User: What surface does this nanobody cover on its target, a putative Hsp20 from Halobacteriales? The target sequence may be just one domain of the protein.

Target: MSSSVGESVLKRVLDGVGRFAGRAQERRPLATDLLESDDAYLVVFDAPDASAGDVQVRFSERSVHVRIDRTREHREGFEMRFPGRGLSLDGSVTLPAEATVDPDTASASLTTEGTLEVELPKVEDPDDGPIRISTDEGETADDETAEDTSVETDEKTTDDVDEF

Starting nanobody: EVQLVESGGGLVQPGGSLRLSCVGSGRILIAYTIGWYRQAPGQEPEFLARINGLGYAKYADSVKGRFTISRDLAKSTVYLQMDYLKPEDTAVYYCNALDKRGGEEAWGQGTQVTVSS

Predicted structure:
């Protein structure tokens, strides 16, 4: 009886410490890199143990937002004692102030190495008039929840119609 | 490797609604831009809508306000909700997946939508 009660208390303590550790991980943003080429920005997020169904990616207000809602794999014959891995992870990266990207042309890829790559192509030369003399002066320049997956209904131009 | 299956087509009366589904294999909804097109007999294919891996959507003017593209990442499914249907919406509807990073492109088999009394 006392051994059975003591074991139950130990299980509850370990479970509690595990959940605390998991929540601590969930509060830290996912680690990220921001890279730039002549034609695009590339954002790389850590995405540990995530499948495509676990991941939501959104671009708004010059920022890439990522949410990962992962689950633990069931392990036949094993009992959870310390649930120390966070299950709801997120991160974001704000692009540099001078960045001009077209989110319609962006892409995302979840690698087998456990990273999420988001590529945002730069916008081609904006309408600056009929003739440009200097080519080097062409174009210039919620917090958000994972559930914010809103779809733009109208703003972008309709001139992307029939592109493919 | 990418495979797409459309469903949800059928016969509907003018003014009615229909929801098309495009189910994909693998990691399709993050890595690919999914689009909807339609083709009536004797016509060229027409772009309708697309949604990329970031959830950003674009629409053709001809359907803006009546059609809505959306997705369910857990089911690897993209939807086209079509409201206020007209006889001129009668066509075979196709979904398409394009991986702009690698240039890979896939098409579904098509689903017939017929709008008539």
């Amino acid at each position: 009886m006392s051994s059975s009660v003591g074991e139950s208390v130990l299980k509850r303590v370990l479970d509690g410490v595990g959940r605390f550790a998991g929540r601590a991980q969930e509060r830290r943003p996912l680690a990220t890199d921001l890279l730039e080429s002549d034609d695009a920005y590339l954002v790389v997020f850590d995405a540990p143990d995530a499948s495509a169904g676990d991941v939501q990616v959104r671009f708004s207000e010059r920022s890439v937002h990522v949410r990962i809602d992962r689950t633990r794999e069931h392990r036949e014959g094993f009992e959870m004692r310390f649930p120390g891995r966070g299950l709801s992870l997120d991160g974001s990266v704000t692009l540099p102030a001078e960045a001009t990207v077209d989110p319609d042309t962006a892409s995302a890829s979840l690698t087998t190495e456990g990273t999420l790559e988001v590529e945002l192509p730069k916008v081609e030369d904006p309408d600056d008039g009929p003739i440009r003399i200097s080519t080097d002066e062409g174009e210039t320049a919620d917090d958000e929840t994972a559930e914010d997956t809103s779809v733009e209904t109208d703003e972008k131009t309709t001139d992307d119609v029939d592109e493919f | 490797e990418v495979q797409l299956v459309e469903s949800g087509g059928g016969l509907v009366q003018p003014g009615g609604s229909l929801r098309l589904s495009c189910v994909g294999s693998g990691r399709i909804l993050i890595a690919y831009t999914i689009g909807w097109y339609r083709q009536a007999p004797g016509q060229e294919p027409e772009f309708l809508a697309r949604i990329n891996g970031l959830g950003y959507a674009k629409y053709a003017d001809s359907v803006k306000g009546r059609f809505t593209i959306s997705r369910d990442l857990a089911k690897s499914t993209v939807y086209l909700q079509m409201d206020y249907l007209k006889p001129e919406d009668t066509a075979v509807y196709y979904c398409n997946a394009l991986d702009k990073r690698g240039g890979e492109e896939a098409w579904g088999q098509g689903t017939q939508v017929t709008v008539s009394s």

Reply: It covers a patch of strands and short helices, centred on the target's stretch from Pro103 to Leu110. Nonpolar residues such as Val57, Ala108 and Val118 lie between acidic ones, with Asp104 on one side and Glu117 and Glu119 on the other. The nanobody reaches this patch with all three of its binding loops, CDR1, CDR2 and CDR3. Numbering runs sequentially along each chain and follows no antibody scheme.

The structures here are computed, and every effect on binding is a prediction drawn from them, with nothing measured. Each trial makes one change to the incumbent, the best design so far, and is compared with it.

User: What happens when the binder's Gly53 changes to Ser?

Reply: The modelled interface deteriorates, so the starting design remains the incumbent. Gly53, in CDR2, only grazes the target's Val57, and the serine variant has no reliable pose from which to read contacts. Glycine takes up minimal room and allows unusual backbone angles, and the loop may need either property.

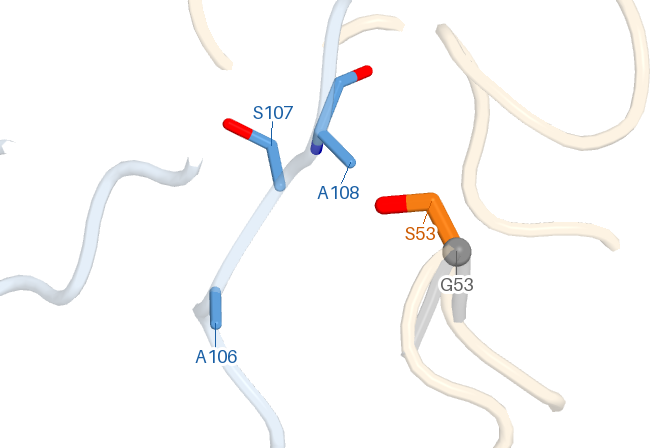
Gly53 to Ser, laid onto the earlier pose near the target's Ala106, Ser107 and Ala108, with the old side chain gray, the new one orange and target residues blue. In every panel, a dashed line is a polar contact in that particular model; the discussion ignores those that don't recur across predictions.

User: And Ile30 to Leu, in CDR1?

Reply: This improves the modelled interface, and Leu30 is carried forward. Both side chains rest against the target's Ala108. The pose shifts, and the binder's Arg101 stops leaning on the target's Ser107, so the contacts alone don't explain the gain. Leucine is just as nonpolar but branches farther from the backbone, which may fit this surface better.

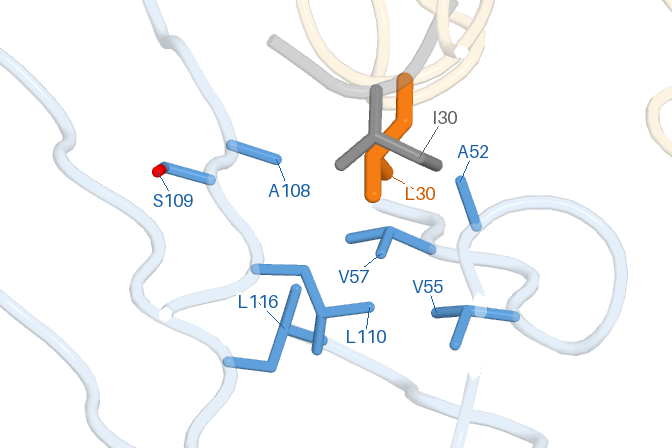
Ile30 to Leu, with the target's Ala52, Val55, Val57, Ala108, Leu110 and Leu116.

User: What does Asp99 to Asn do in CDR3?

Reply: The modelled interface improves, and the incumbent now carries Leu30 and Asn99. Neither residue at position 99 keeps a steady contact with the target, though the binder adopts a different pose. Removing a negative charge might help near such an acidic protein, or the loop may settle differently, but no direct contact accounts for the result.

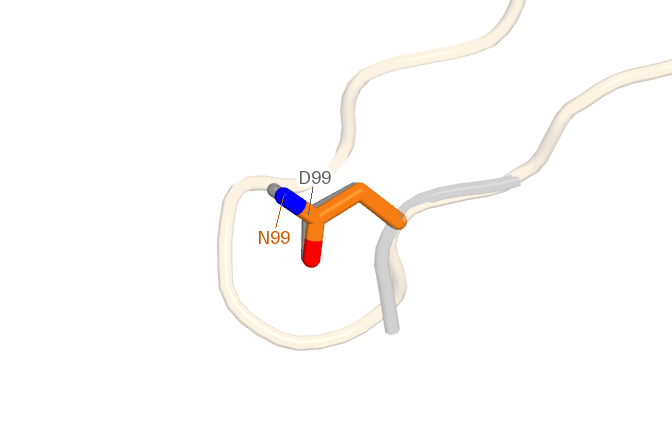
Asp99 to Asn, with the old binder laid onto the new pose and no target residue close enough to draw.

User: How does Arg50 to Ala fare?

Reply: The modelled interface deteriorates sharply, and Arg50 stays. This CDR2 arginine forms a salt bridge with the target's Asp104. Alanine has neither the reach nor the charge for that, and in the variant's different pose it merely brushes Phe164, the target's last residue. The salt bridge probably helps hold the binder in place.

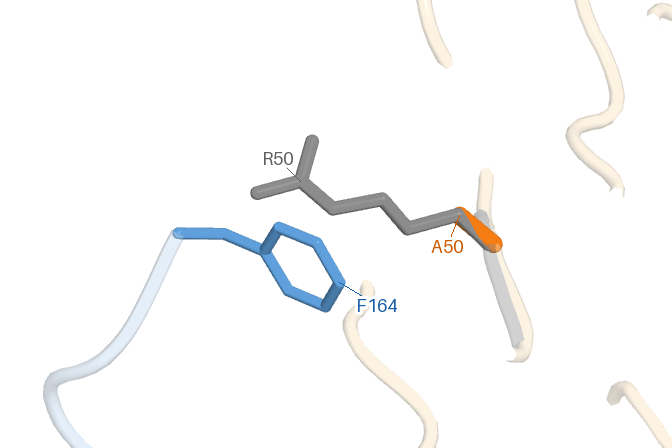
Arg50 to Ala beside the target's Phe164, with the old binder laid onto the new pose.

User: What about Tyr59 to Val, also in CDR2?

Reply: The modelled interface is essentially unchanged, so the incumbent keeps Tyr59. The pose shifts, but neither tyrosine nor valine makes lasting contact with the target. That may be why trading a large aromatic ring for a small branched side chain matters so little.

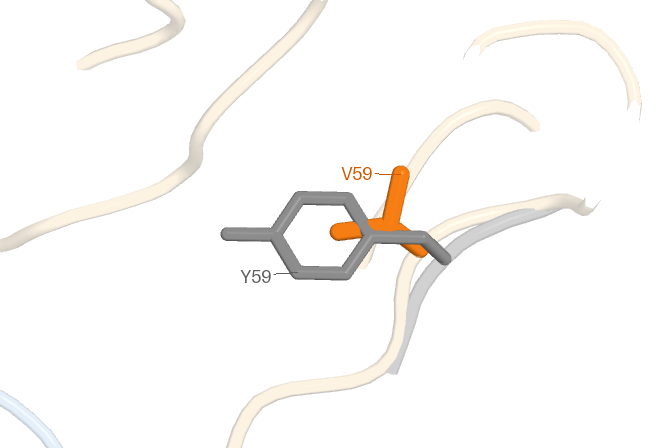
Tyr59 to Val, with the old binder laid onto the new pose and no target residue within drawing range.

User: Suppose Leu30 changes to Gln?

Reply: A large deterioration of the modelled interface follows, and Leu30 is retained. In the incumbent, the leucine nestles among the target's Ala52, Val57, Ala108 and Leu116, while the glutamine variant finds no dependable pose. Those target side chains are all nonpolar, so an amide would likely give up its water without gaining good hydrogen bond partners.

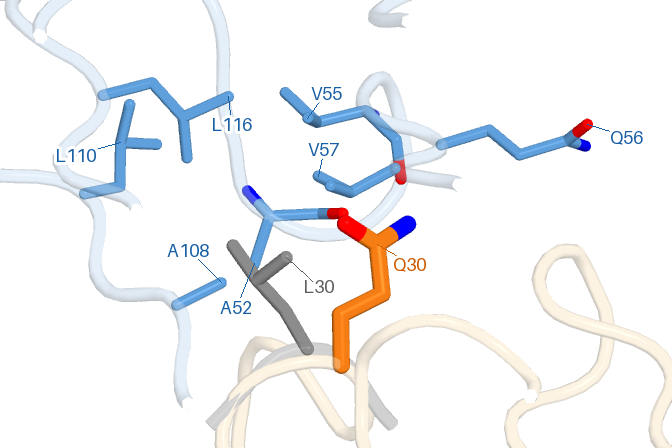
Leu30 to Gln, laid onto the earlier pose among target residues including Ala52, Val57, Ala108 and Leu116.

User: What comes of Tyr56 to Gln?

Reply: The modelled interface deteriorates badly, and the change is dropped. Tyr56, in CDR2, lies against the target's Pro103, Asp104 and Glu144. With glutamine, the binder's placement becomes uncertain. Aromatic rings pack well against proline, and a narrow, flexible side chain probably cannot replace that broad face.

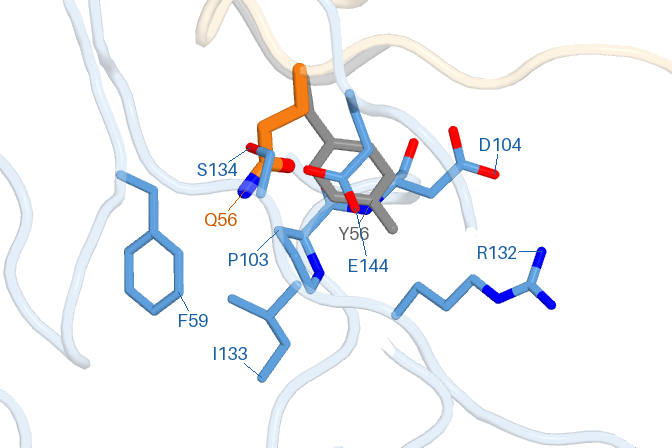
Tyr56 to Gln, laid onto the earlier pose near target residues including Phe59, Pro103, Asp104 and Glu144.

User: And if Asn52 changes to Asp?

Reply: That makes the modelled interface deteriorate steeply, so Asn52 remains. From CDR2, the asparagine hydrogen bonds to the target's backbone at Pro103 and Asp104. The aspartate variant yields no trustworthy pose. Although similar in shape, aspartate lacks the amide group that can donate hydrogen bonds to backbone oxygens. It would also put a negative charge beside Asp104, and both effects may contribute.

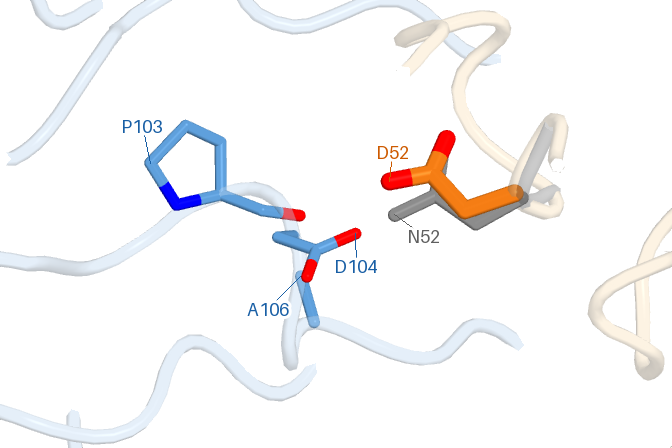
Asn52 to Asp, laid onto the earlier pose by the target's Pro103, Asp104 and Ala106.

User: Where does Gly53 to Leu lead?

Reply: To a marked deterioration of the modelled interface, leaving Gly53 in place. Glycine's slight touch on the target's Val57 gives way to a complex with no credible pose. Serine is also unfavorable here, and the larger loss with leucine is consistent with a cramped spot, although a need for glycine's flexibility remains possible.

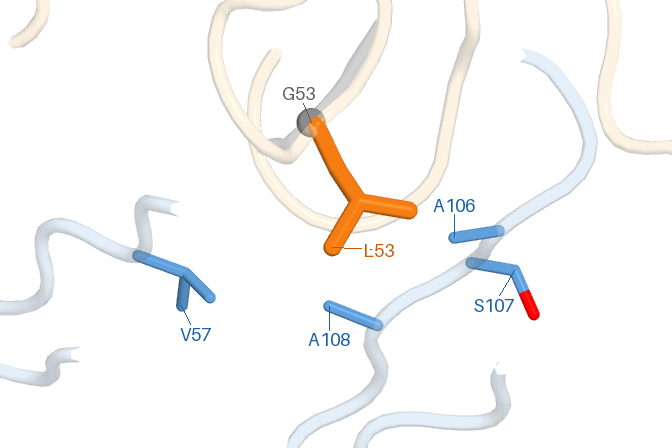
Gly53 to Leu, laid onto the earlier pose next to the target's Val57, Ala106, Ser107 and Ala108.

User: What is the effect of Arg101 to Trp, in CDR3?

Reply: The modelled interface deteriorates greatly, and the incumbent holds. In its current pose, Arg101 rests on the target's Ser107, hydrogen bonds to Ser109 and forms salt bridges with Glu117 and Glu119. The tryptophan variant cannot be placed with confidence. Its rigid, uncharged ring offers bulk, whereas this pair of glutamates appears to call for a long, positively charged side chain.

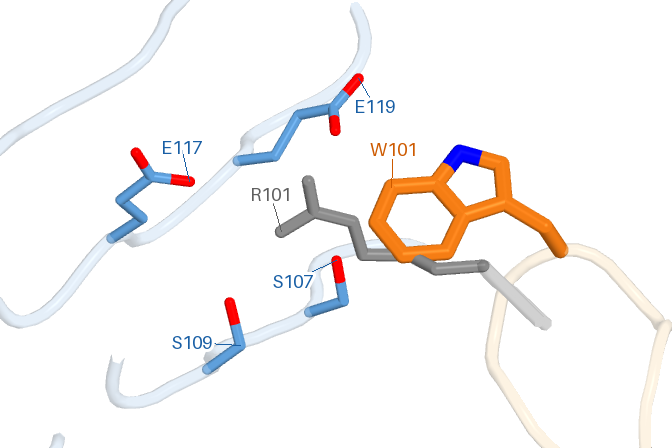
Arg101 to Trp, laid onto the earlier pose facing the target's Ser107, Ser109, Glu117 and Glu119.

User: How about Ala31 to Phe, in CDR1?

Reply: Here the modelled interface deteriorates severely, so Ala31 is kept. The alanine makes only glancing contact with the target's Ala108, and no convincing pose emerges with phenylalanine. A light contact need not mean there is space to fill, and the ring may crowd the strand that the neighboring binder residue, Leu30, lies against.

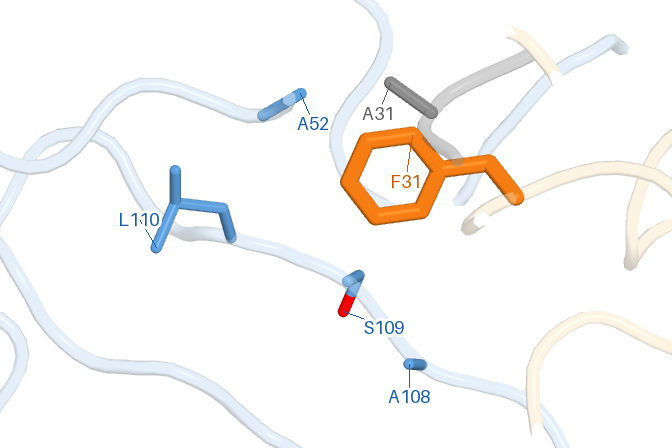
Ala31 to Phe, with the target's Ala52, Ala108, Ser109 and Leu110.

User: What does Ile28 to Asp do in the same loop?

Reply: The modelled interface improves greatly, and Asp28 joins Leu30 and Asn99 in the incumbent. Ile28 has no consistent target contact, whereas the aspartate sits against the target's Ala52. The pose shifts, and two other contacts go: the binder's Arg27 leaves Ala52, and its framework residue Leu73 leaves the target's Gln56.

One contact with an alanine hardly explains so large a gain. Aspartate may suit a partly exposed position or favor a useful loop shape. Since this change adds a negative charge, the target's overall acidity is evidently an incomplete guide.

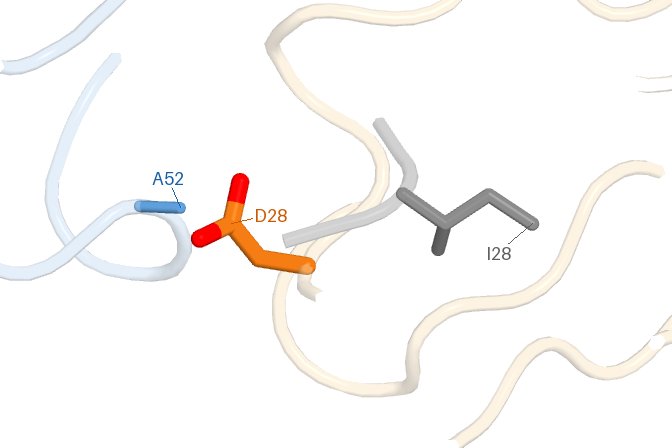
Ile28 to Asp beside the target's Ala52, with the old binder laid onto the new pose.

User: What happens with Leu30 to Met?

Reply: The modelled interface deteriorates, and leucine stays. Leu30 now contacts the target's Ala52, Ala108, Ser109 and Leu110. Methionine keeps Ala108 and Leu110 but trades the others for Val55 and Leu116. As the pose shifts, the binder's Lys58 also stops packing against the target's Asp104. Given the results for isoleucine and glutamine, this position seems to need both nonpolar chemistry and a particular shape, which the longer, more flexible methionine matches less well.

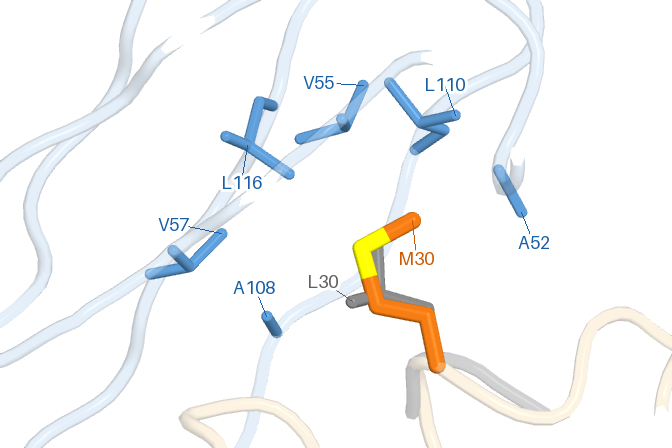
Leu30 to Met, with the old binder laid onto the new pose among the target's Ala52, Val55, Val57, Ala108, Leu110 and Leu116.

User: And Gly53 to Ser, this time on the present incumbent?

Reply: Again the modelled interface deteriorates, and Gly53 is retained. The glycine just skims the target's Val57 and Ala108. Serine presses against Ser107 and Ala108 and hydrogen bonds to the backbone of Ala108, while the binder's Tyr56 gains a hydrogen bond to the backbone of the target's Phe59.

However, the shifted pose separates the binder's Leu30, Leu54 and Tyr56 from the target's Ala52, Val118 and Asp104, respectively. Even a small side chain seems to displace the binder, and the new hydrogen bonds apparently fail to repay the lost packing.

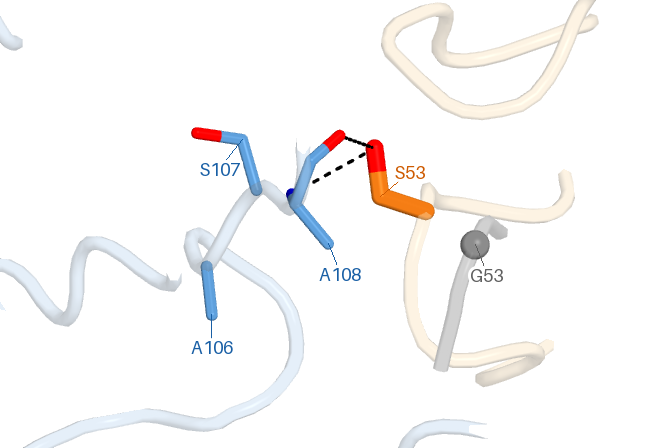
Gly53 to Ser, with the target's Ala106, Ser107 and Ala108.

User: What about Leu54 to His, in CDR2?

Reply: The modelled interface suffers a large deterioration, so the change is discarded. Leu54 tucks against the target's Val57, Ala106, Ser107 and Val118, and the histidine variant has no well-defined pose. A flat, polar ring is probably a poor match for this mostly nonpolar site.

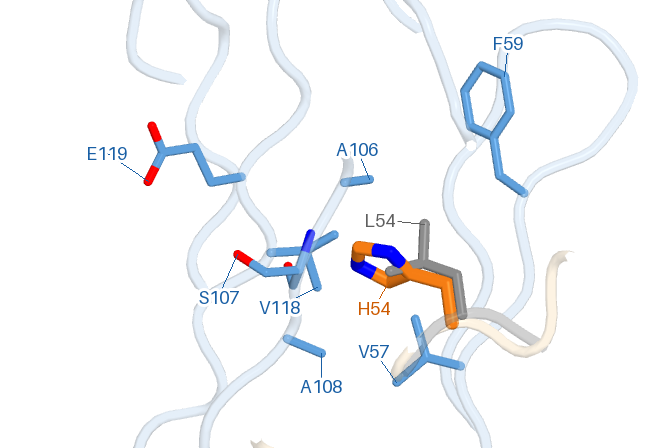
Leu54 to His, laid onto the earlier pose among target residues including Val57, Ala106, Ser107 and Val118.

User: Which design is best overall, and what does this target want from a binder?

Reply: The best combines Ile28 to Asp, Ile30 to Leu and Asp99 to Asn. Its modelled interface improves greatly over the starting one, though the predicted complex carries only moderate confidence.

Final nanobody: EVQLVESGGGLVQPGGSLRLSCVGSGRDLLAYTIGWYRQAPGQEPEFLARINGLGYAKYADSVKGRFTISRDLAKSTVYLQMDYLKPEDTAVYYCNALNKRGGEEAWGQGTQVTVSS

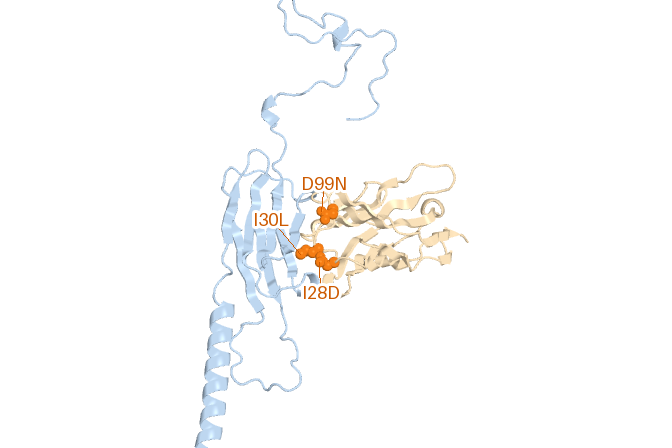
The whole final complex, with the target pale blue, the binder pale orange and the side chains that differ from the start as orange spheres.

The predictions favor a nonpolar centre flanked by positive charges. At the centre, the binder's Leu30 covers the target's Ala52 and Ala108 through Leu110, and its Leu54 sits against Val57, Ala106, Ser107 and Val118. On one flank, the binder's Arg101 pairs with Glu117 and Glu119. On the other, its Arg50 and Lys58 pair with Asp104, although no trial changes Lys58. Nearby, the binder benefits from an aromatic ring at position 56 against the target's Pro103, and a neutral amide at 52 that bonds to the target's backbone at Pro103, Asp104 and Ala106. Asp28 and Asn99 are also favored in the binder, for less clear reasons.

The predictions argue against polar replacements for either leucine, removing either tested arginine, losing the ring at 56 or placing an acid at 52. They also favor keeping the binder small at positions 31 and 53, where alanine and glycine do better than every larger side chain tried.